The surface that the binder covered was largely helical, with a short loop beside it, and mixed aromatic and aliphatic side chains with charged ones. It belonged to a MarR family transcriptional regulator from Clostridia, represented here by what may be a single domain.

Target sequence: MEDRDLSIMLLKNIHVFHSIVKVIVSERNESRILTERQFFALKKMAEIDKMELKNLSKVLHVSTSSLCILLNKLVEQGYVYREEDKKDRRNTFYGITEKGSEVLEIEKADILKIINKKIELIDEDKREDLYKALDLVFDTLIGTLNN

The starting binder was a 63-residue miniprotein with three helices: QSPFTARSMARILAESNSRLGKLAGLIVLALKEEEDEDEEEEEEIEGILFLFAVAASLEEEEQ

All structures were modelled, and every effect came from comparing predicted interfaces, with nothing measured in the laboratory. Each candidate carried mutations in the binder and was judged against the reference, the best design up to that point.

## Candidate 1: helices 1 and 2

M9T/L13I/R19Q lowered predicted affinity sharply. The binder's M9 had lain against target E36, R37 and F40, while its L13 grazed F40 and its R19 had no lasting contact. The candidate could not be placed reliably, so the cause remained open, although β-branched threonine and isoleucine generally suit helices less well than the residues they replaced.

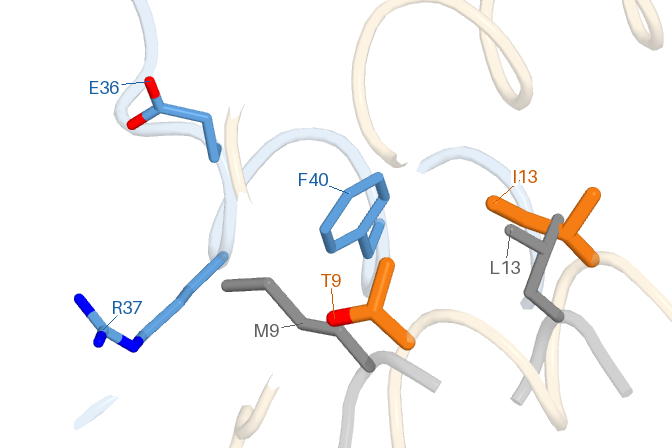
M9T and L13I near target E36, R37 and F40, with old side chains in gray, new ones in orange and target residues in blue. Here and below, any dashes link polar atoms that lie close in one sampled model; a bond that most other predictions lack is treated as absent in the text.

## Candidate 2: helix 3

A53G left predicted affinity essentially unchanged. The alanine had rested on target F40, whereas glycine only brushed F39, F40 and K43. New contacts elsewhere, including binder L13 against F40, may have offset the missing methyl group. The reference was retained.

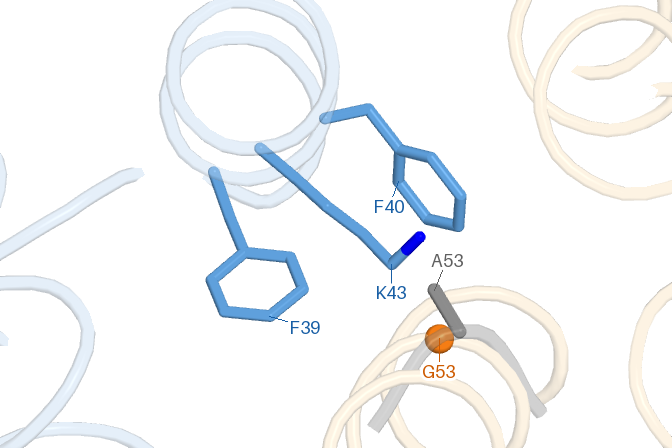
A53G beside target F39, F40 and K43.

## Candidate 3: N-terminal loop and helix 3

P3I/L49I underperformed in silico. The proline had only skimmed target V62 and S66, and the leucine had leaned on target F40. With no dependable model of the complex, a loss of loop rigidity could not be distinguished from a poorer fit at F40.

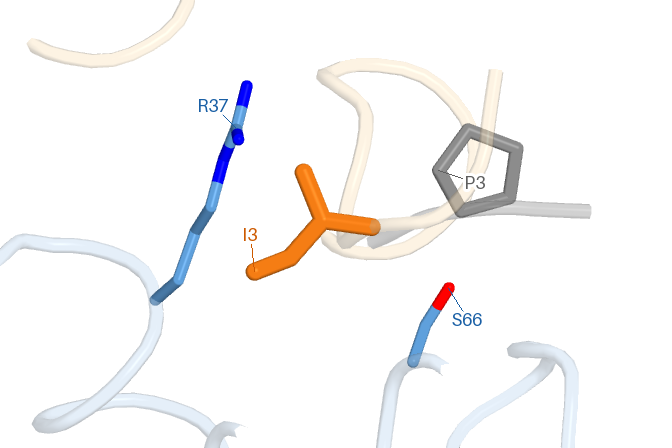
P3I with target R37 and S66.

## Candidate 4: helices 1 and 3

M9I/S57Y was expected to hurt binding. Isoleucine kept the contact with target F40 but lost methionine's reach to E36 and R37. Tyrosine exchanged serine's hydrogen bond to target K108 for packing against F39, K43 and K108. Meanwhile, binder L49 lost target F40 and binder V54 lost F39 and K108, suggesting that the larger ring may have unsettled its neighbours.

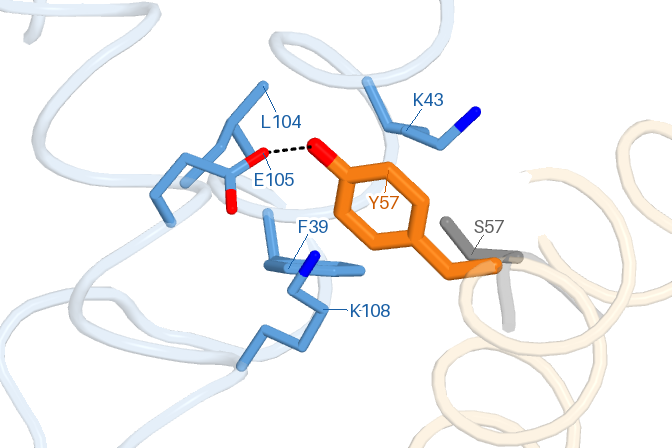
S57Y among target F39, K43, L104, E105 and K108.

## Candidate 5: helix 3

With E46Q/G47Q, predicted affinity was higher. The glutamate had formed a salt bridge with target R37 but also sat near the like charge of target E36; neutral glutamine only grazed both. At binder position 47, glutamine packed against target V25, which glycine had scarcely reached and binder L51 now released. Less repulsion, new packing and a steadier helix were all plausible contributors. This candidate became the reference.

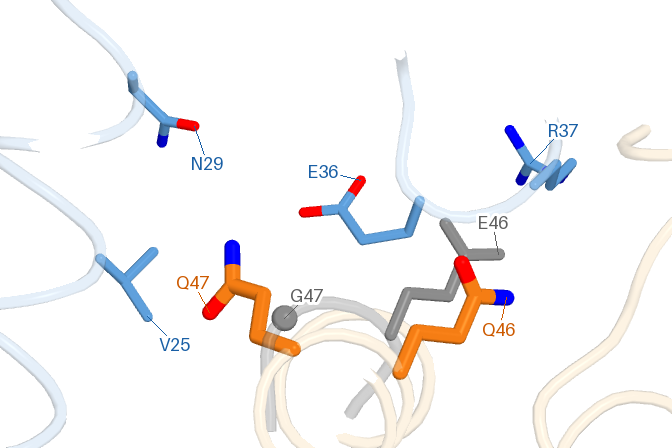
E46Q and G47Q facing target V25, N29, E36 and R37.

## Candidate 6: helices 1 and 3

Predicted affinity fell with M9S/E44D. Serine still touched target F40 but not E36 or R37, and binder L13 lost its hold on F40. At binder position 44, a hydrogen bond to target H18 gave way to a salt bridge with K22. As in candidate 4, a shorter residue at position 9 covered less of the target, though its effect was not isolated.

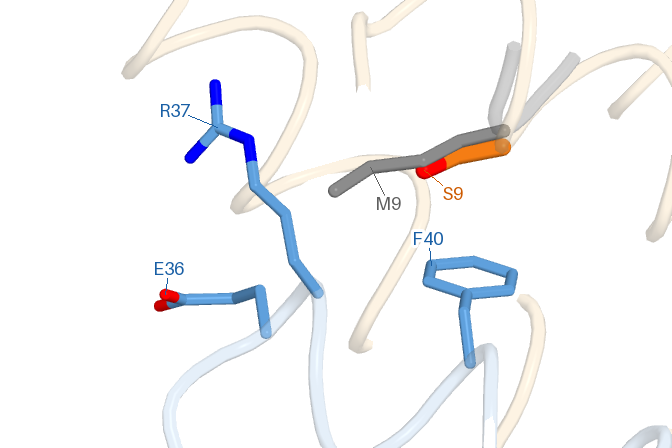
M9S against target E36, R37 and F40.

## Candidate 7: helix 3

F50Y/S57D performed about as well as the reference in silico. Tyrosine preserved phenylalanine's packing on target R28, E36, F39 and I111 and added hydrogen bonds to R28 and E107. Aspartate replaced the hydrogen bond to target K108 with salt bridges to K43 and K108. Polar groups must shed water to pair up, which may explain why these additions brought no net benefit. Neither mutation was kept.

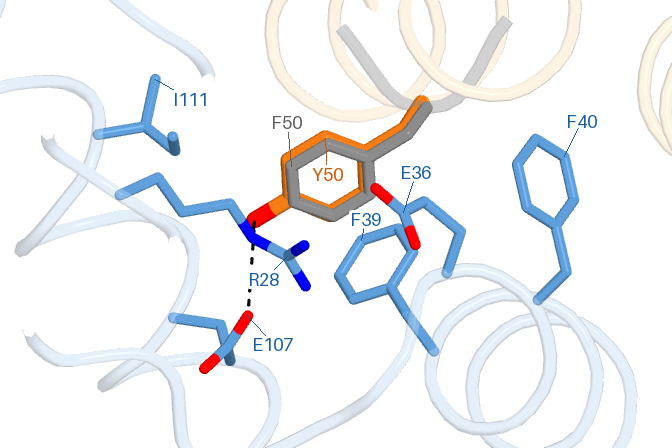
F50Y amid target R28, E36, F39, F40, E107 and I111.

## Candidate 8: helices 2 and 3

L23K/V54A underperformed by a wide margin in silico. Leucine had packed on target I142, where lysine found no stable contact. Valine had spanned target F39, K108 and I111, but alanine reached only I111, and binder S57 lost its hydrogen bond to K108. Nonpolar packing was thus removed at separate sites, and either loss could have dominated.

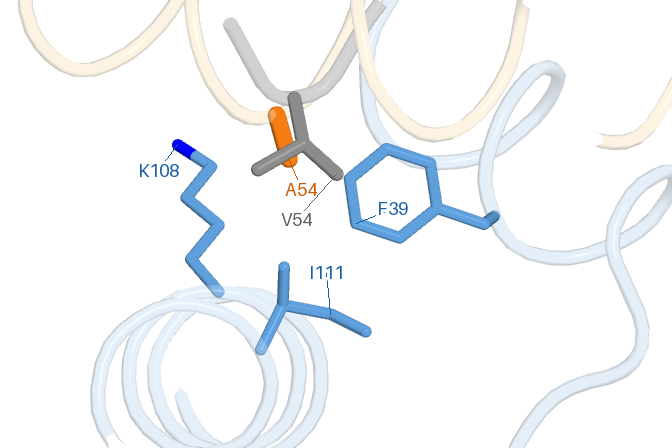
V54A next to target F39, K108 and I111.

## Candidate 9: helix 3

L51K alone made predicted affinity much lower. The leucine had nestled among target V21, I24 and I111, and the lysine variant yielded no trustworthy pose. The likely reason was the cost of placing a charge among aliphatic side chains that could not compensate for it.

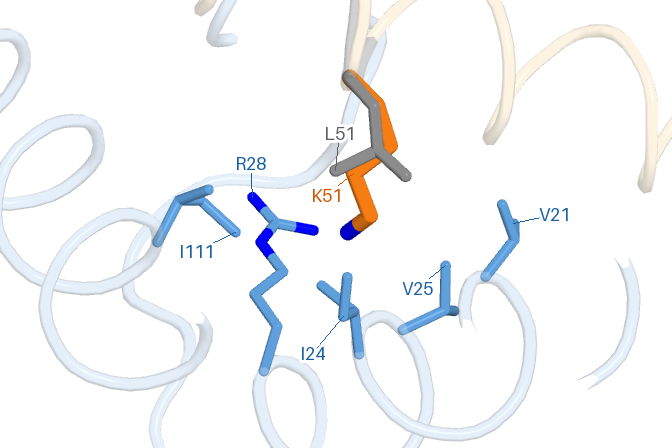
L51K, overlaid on the earlier design's pose, with target V21, I24, V25, R28 and I111.

## Candidate 10: N-terminal loop

S2G outperformed the reference in silico. Serine had bonded to target S63 in the starting design but no longer did so consistently in the reference. Glycine restored the hydrogen bonds, including a backbone-to-backbone pairing, and binder Q1 settled against target V62. Its conformational freedom probably helped the main chain align with the target loop. The mutation was carried forward.

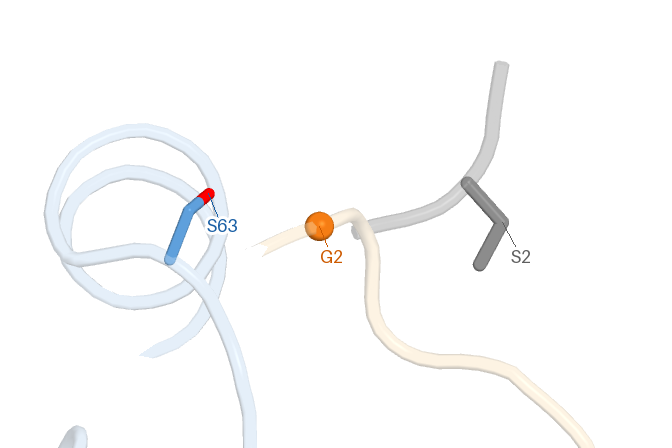
S2G at target S63, with the old binder overlaid on the new pose.

## Candidate 11: a connecting loop and helix 3

E37V/F50T was expected to help binding. Binder position 37 made no persistent contact before or after. Threonine kept only target F39 from phenylalanine's broad footprint, but binder Q46 and Q47 now packed on target E36, and Q47 hydrogen-bonded to target N29. Removing the ring may have let the helix reseat. Other contacts disappeared, including binder L51 on target I111 and the salt bridge from binder E61 to target K108, so the contacts explained the gain only in part. Both mutations entered the reference.

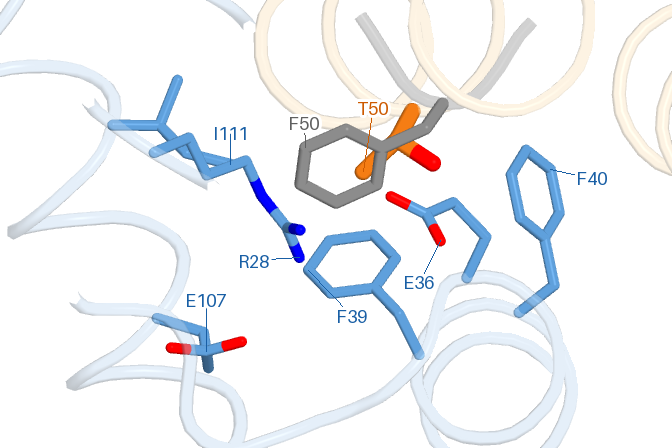
F50T with target R28, E36, F39, F40, E107 and I111.

## Candidate 12: helix 2

L26R/I27T/A30K raised predicted affinity. Binder position 26 stayed clear of the target, and threonine weakened isoleucine's packing on target L145. Lysine, unlike the alanine before it, reached that residue's backbone and formed a hydrogen bond. Carbonyls near a helix's C-terminal end are good partners for lysine, but the trio was only tested together. All three were adopted.

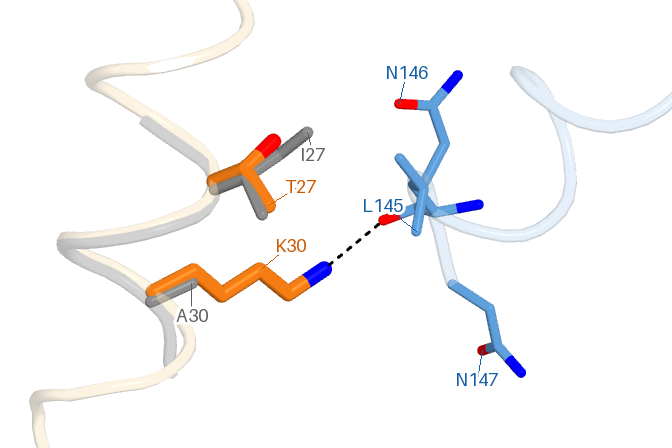
A30K and I27T near target L145, N146 and N147.

## Candidate 13: helix 1

Predicted affinity dropped steeply with S8E/E15R. Serine had packed on target H61 and hydrogen-bonded to its backbone; glutamate did neither and touched V62 instead. Arginine kept position 15's hydrogen bond to H61 and added packing. Binder Q1 lost target H61, V62 and S63, while binder P3 and F4 gained other contacts, suggesting that the N-terminal segment had shifted unfavorably.

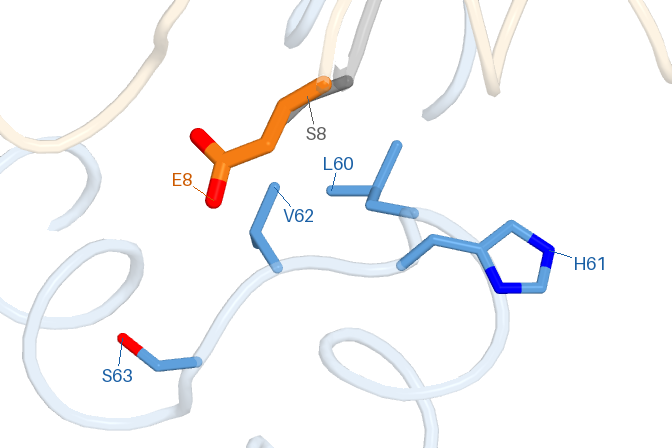
S8E alongside target L60, H61, V62 and S63.

## Candidate 14: N-terminal loop and helix 3

G2K/E60K fell short of the reference in silico. Lysine at position 2 retained the backbone bonds to target S63 and packed on V62, but binder Q1 lost target H61 and V62, perhaps through crowding. Binder I48 also lost target V21. At binder position 60, lysine removed an apparent repulsion with target E47 without forming a steady contact of its own.

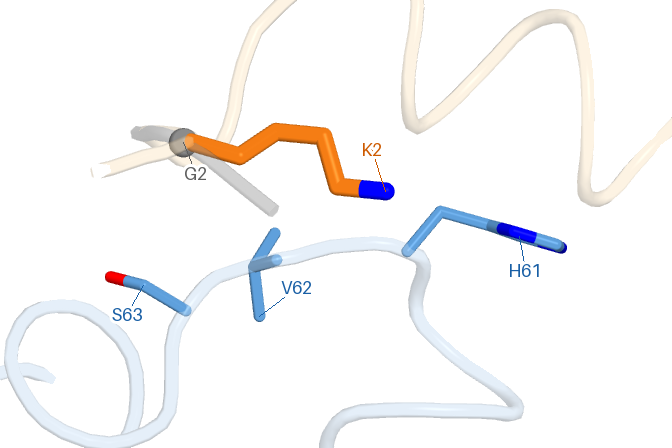
G2K by target H61, V62 and S63.

## Candidate 15: helix 1

I12E/L13F was expected to hurt binding severely. Isoleucine had bridged target F40 and L60. Glutamate kept F40 and formed a salt bridge with target K44, but lost L60 and approached the like charge of target E47. Phenylalanine touched target F40 as leucine had, yet binder L49 and A53 both lost that ring, and binder S8 lost its bond to target H61. The misplaced charge, the added bulk or both probably disrupted the cluster around F40.

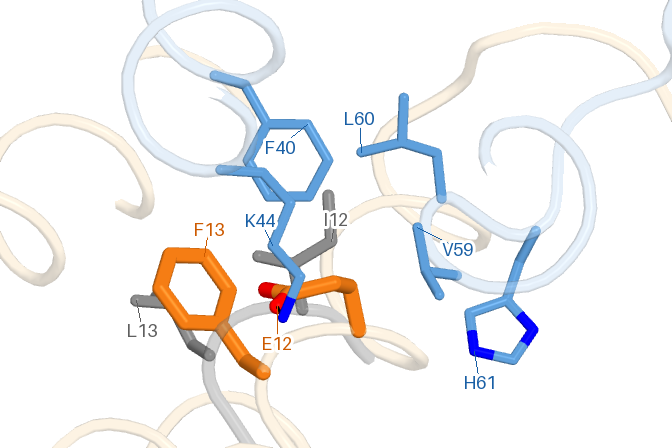
I12E and L13F with target F40, K44, V59, L60 and H61.

## Candidate 16: N-terminal loop and helix 1

For Q1P/L13K, predicted affinity was far lower. Glutamine had lain along target H61, V62 and S63, and leucine against target F40. No convincing pose emerged, so whether proline disturbed the loop pairing or lysine disturbed the nonpolar cluster remained unresolved.

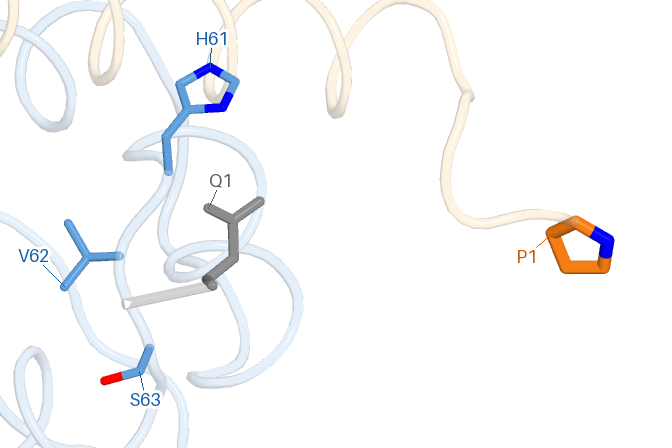
Q1P, overlaid on the earlier design's pose, near target H61, V62 and S63.

## The final design and the target's preferences

Candidate 12 was the best overall, with a confidently modelled interface and much higher predicted affinity than the start. It combined S2G/L26R/I27T/A30K/E37V/E46Q/G47Q/F50T.

Final sequence: QGPFTARSMARILAESNSRLGKLAGRTVLKLKEEEDVDEEEEEEIQQILTLFAVAASLEEEEQ

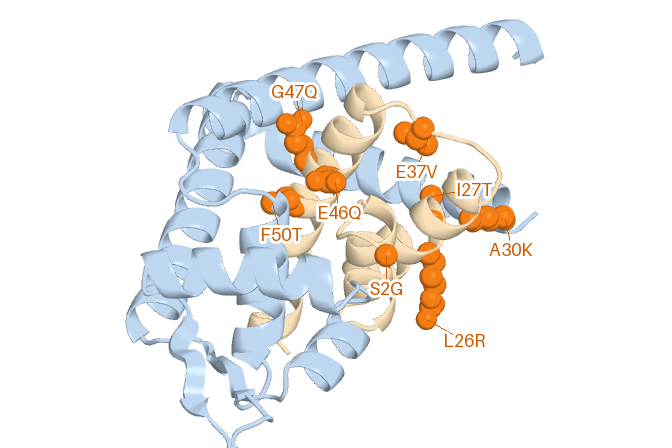
The final complex, with the target in pale blue, the binder in pale orange and side chains that differ from the start as orange spheres.

The predictions favored nonpolar coverage of target F40 by binder M9, I12, L13 and L49, with A53 alongside tolerating glycine. They also favored aliphatic residues at binder L51 against target I24, binder V54 against target F39 and I111, and binder L23 against target F138 and I142. Only L51 among the aliphatic trio was tested alone.

At the target's H61–S63 loop, the preferred binder had glycine at position 2 for backbone pairing and a small hydrogen-bonding serine at position 8, with Q1 and F4 packed nearby. Within the combinations tested, it had neutral glutamines at positions 46 and 47 near target E36, threonine at position 50 with no need for an aromatic ring, and lysine at position 30 reaching the backbone of target L145.

The changes to avoid, by these predictions, were charges at the nonpolar positions, shorter side chains at binder positions 9 and 54, and bulk beside the target loop. Extra salt bridges did not by themselves signal a better design, and none made up for disturbed packing.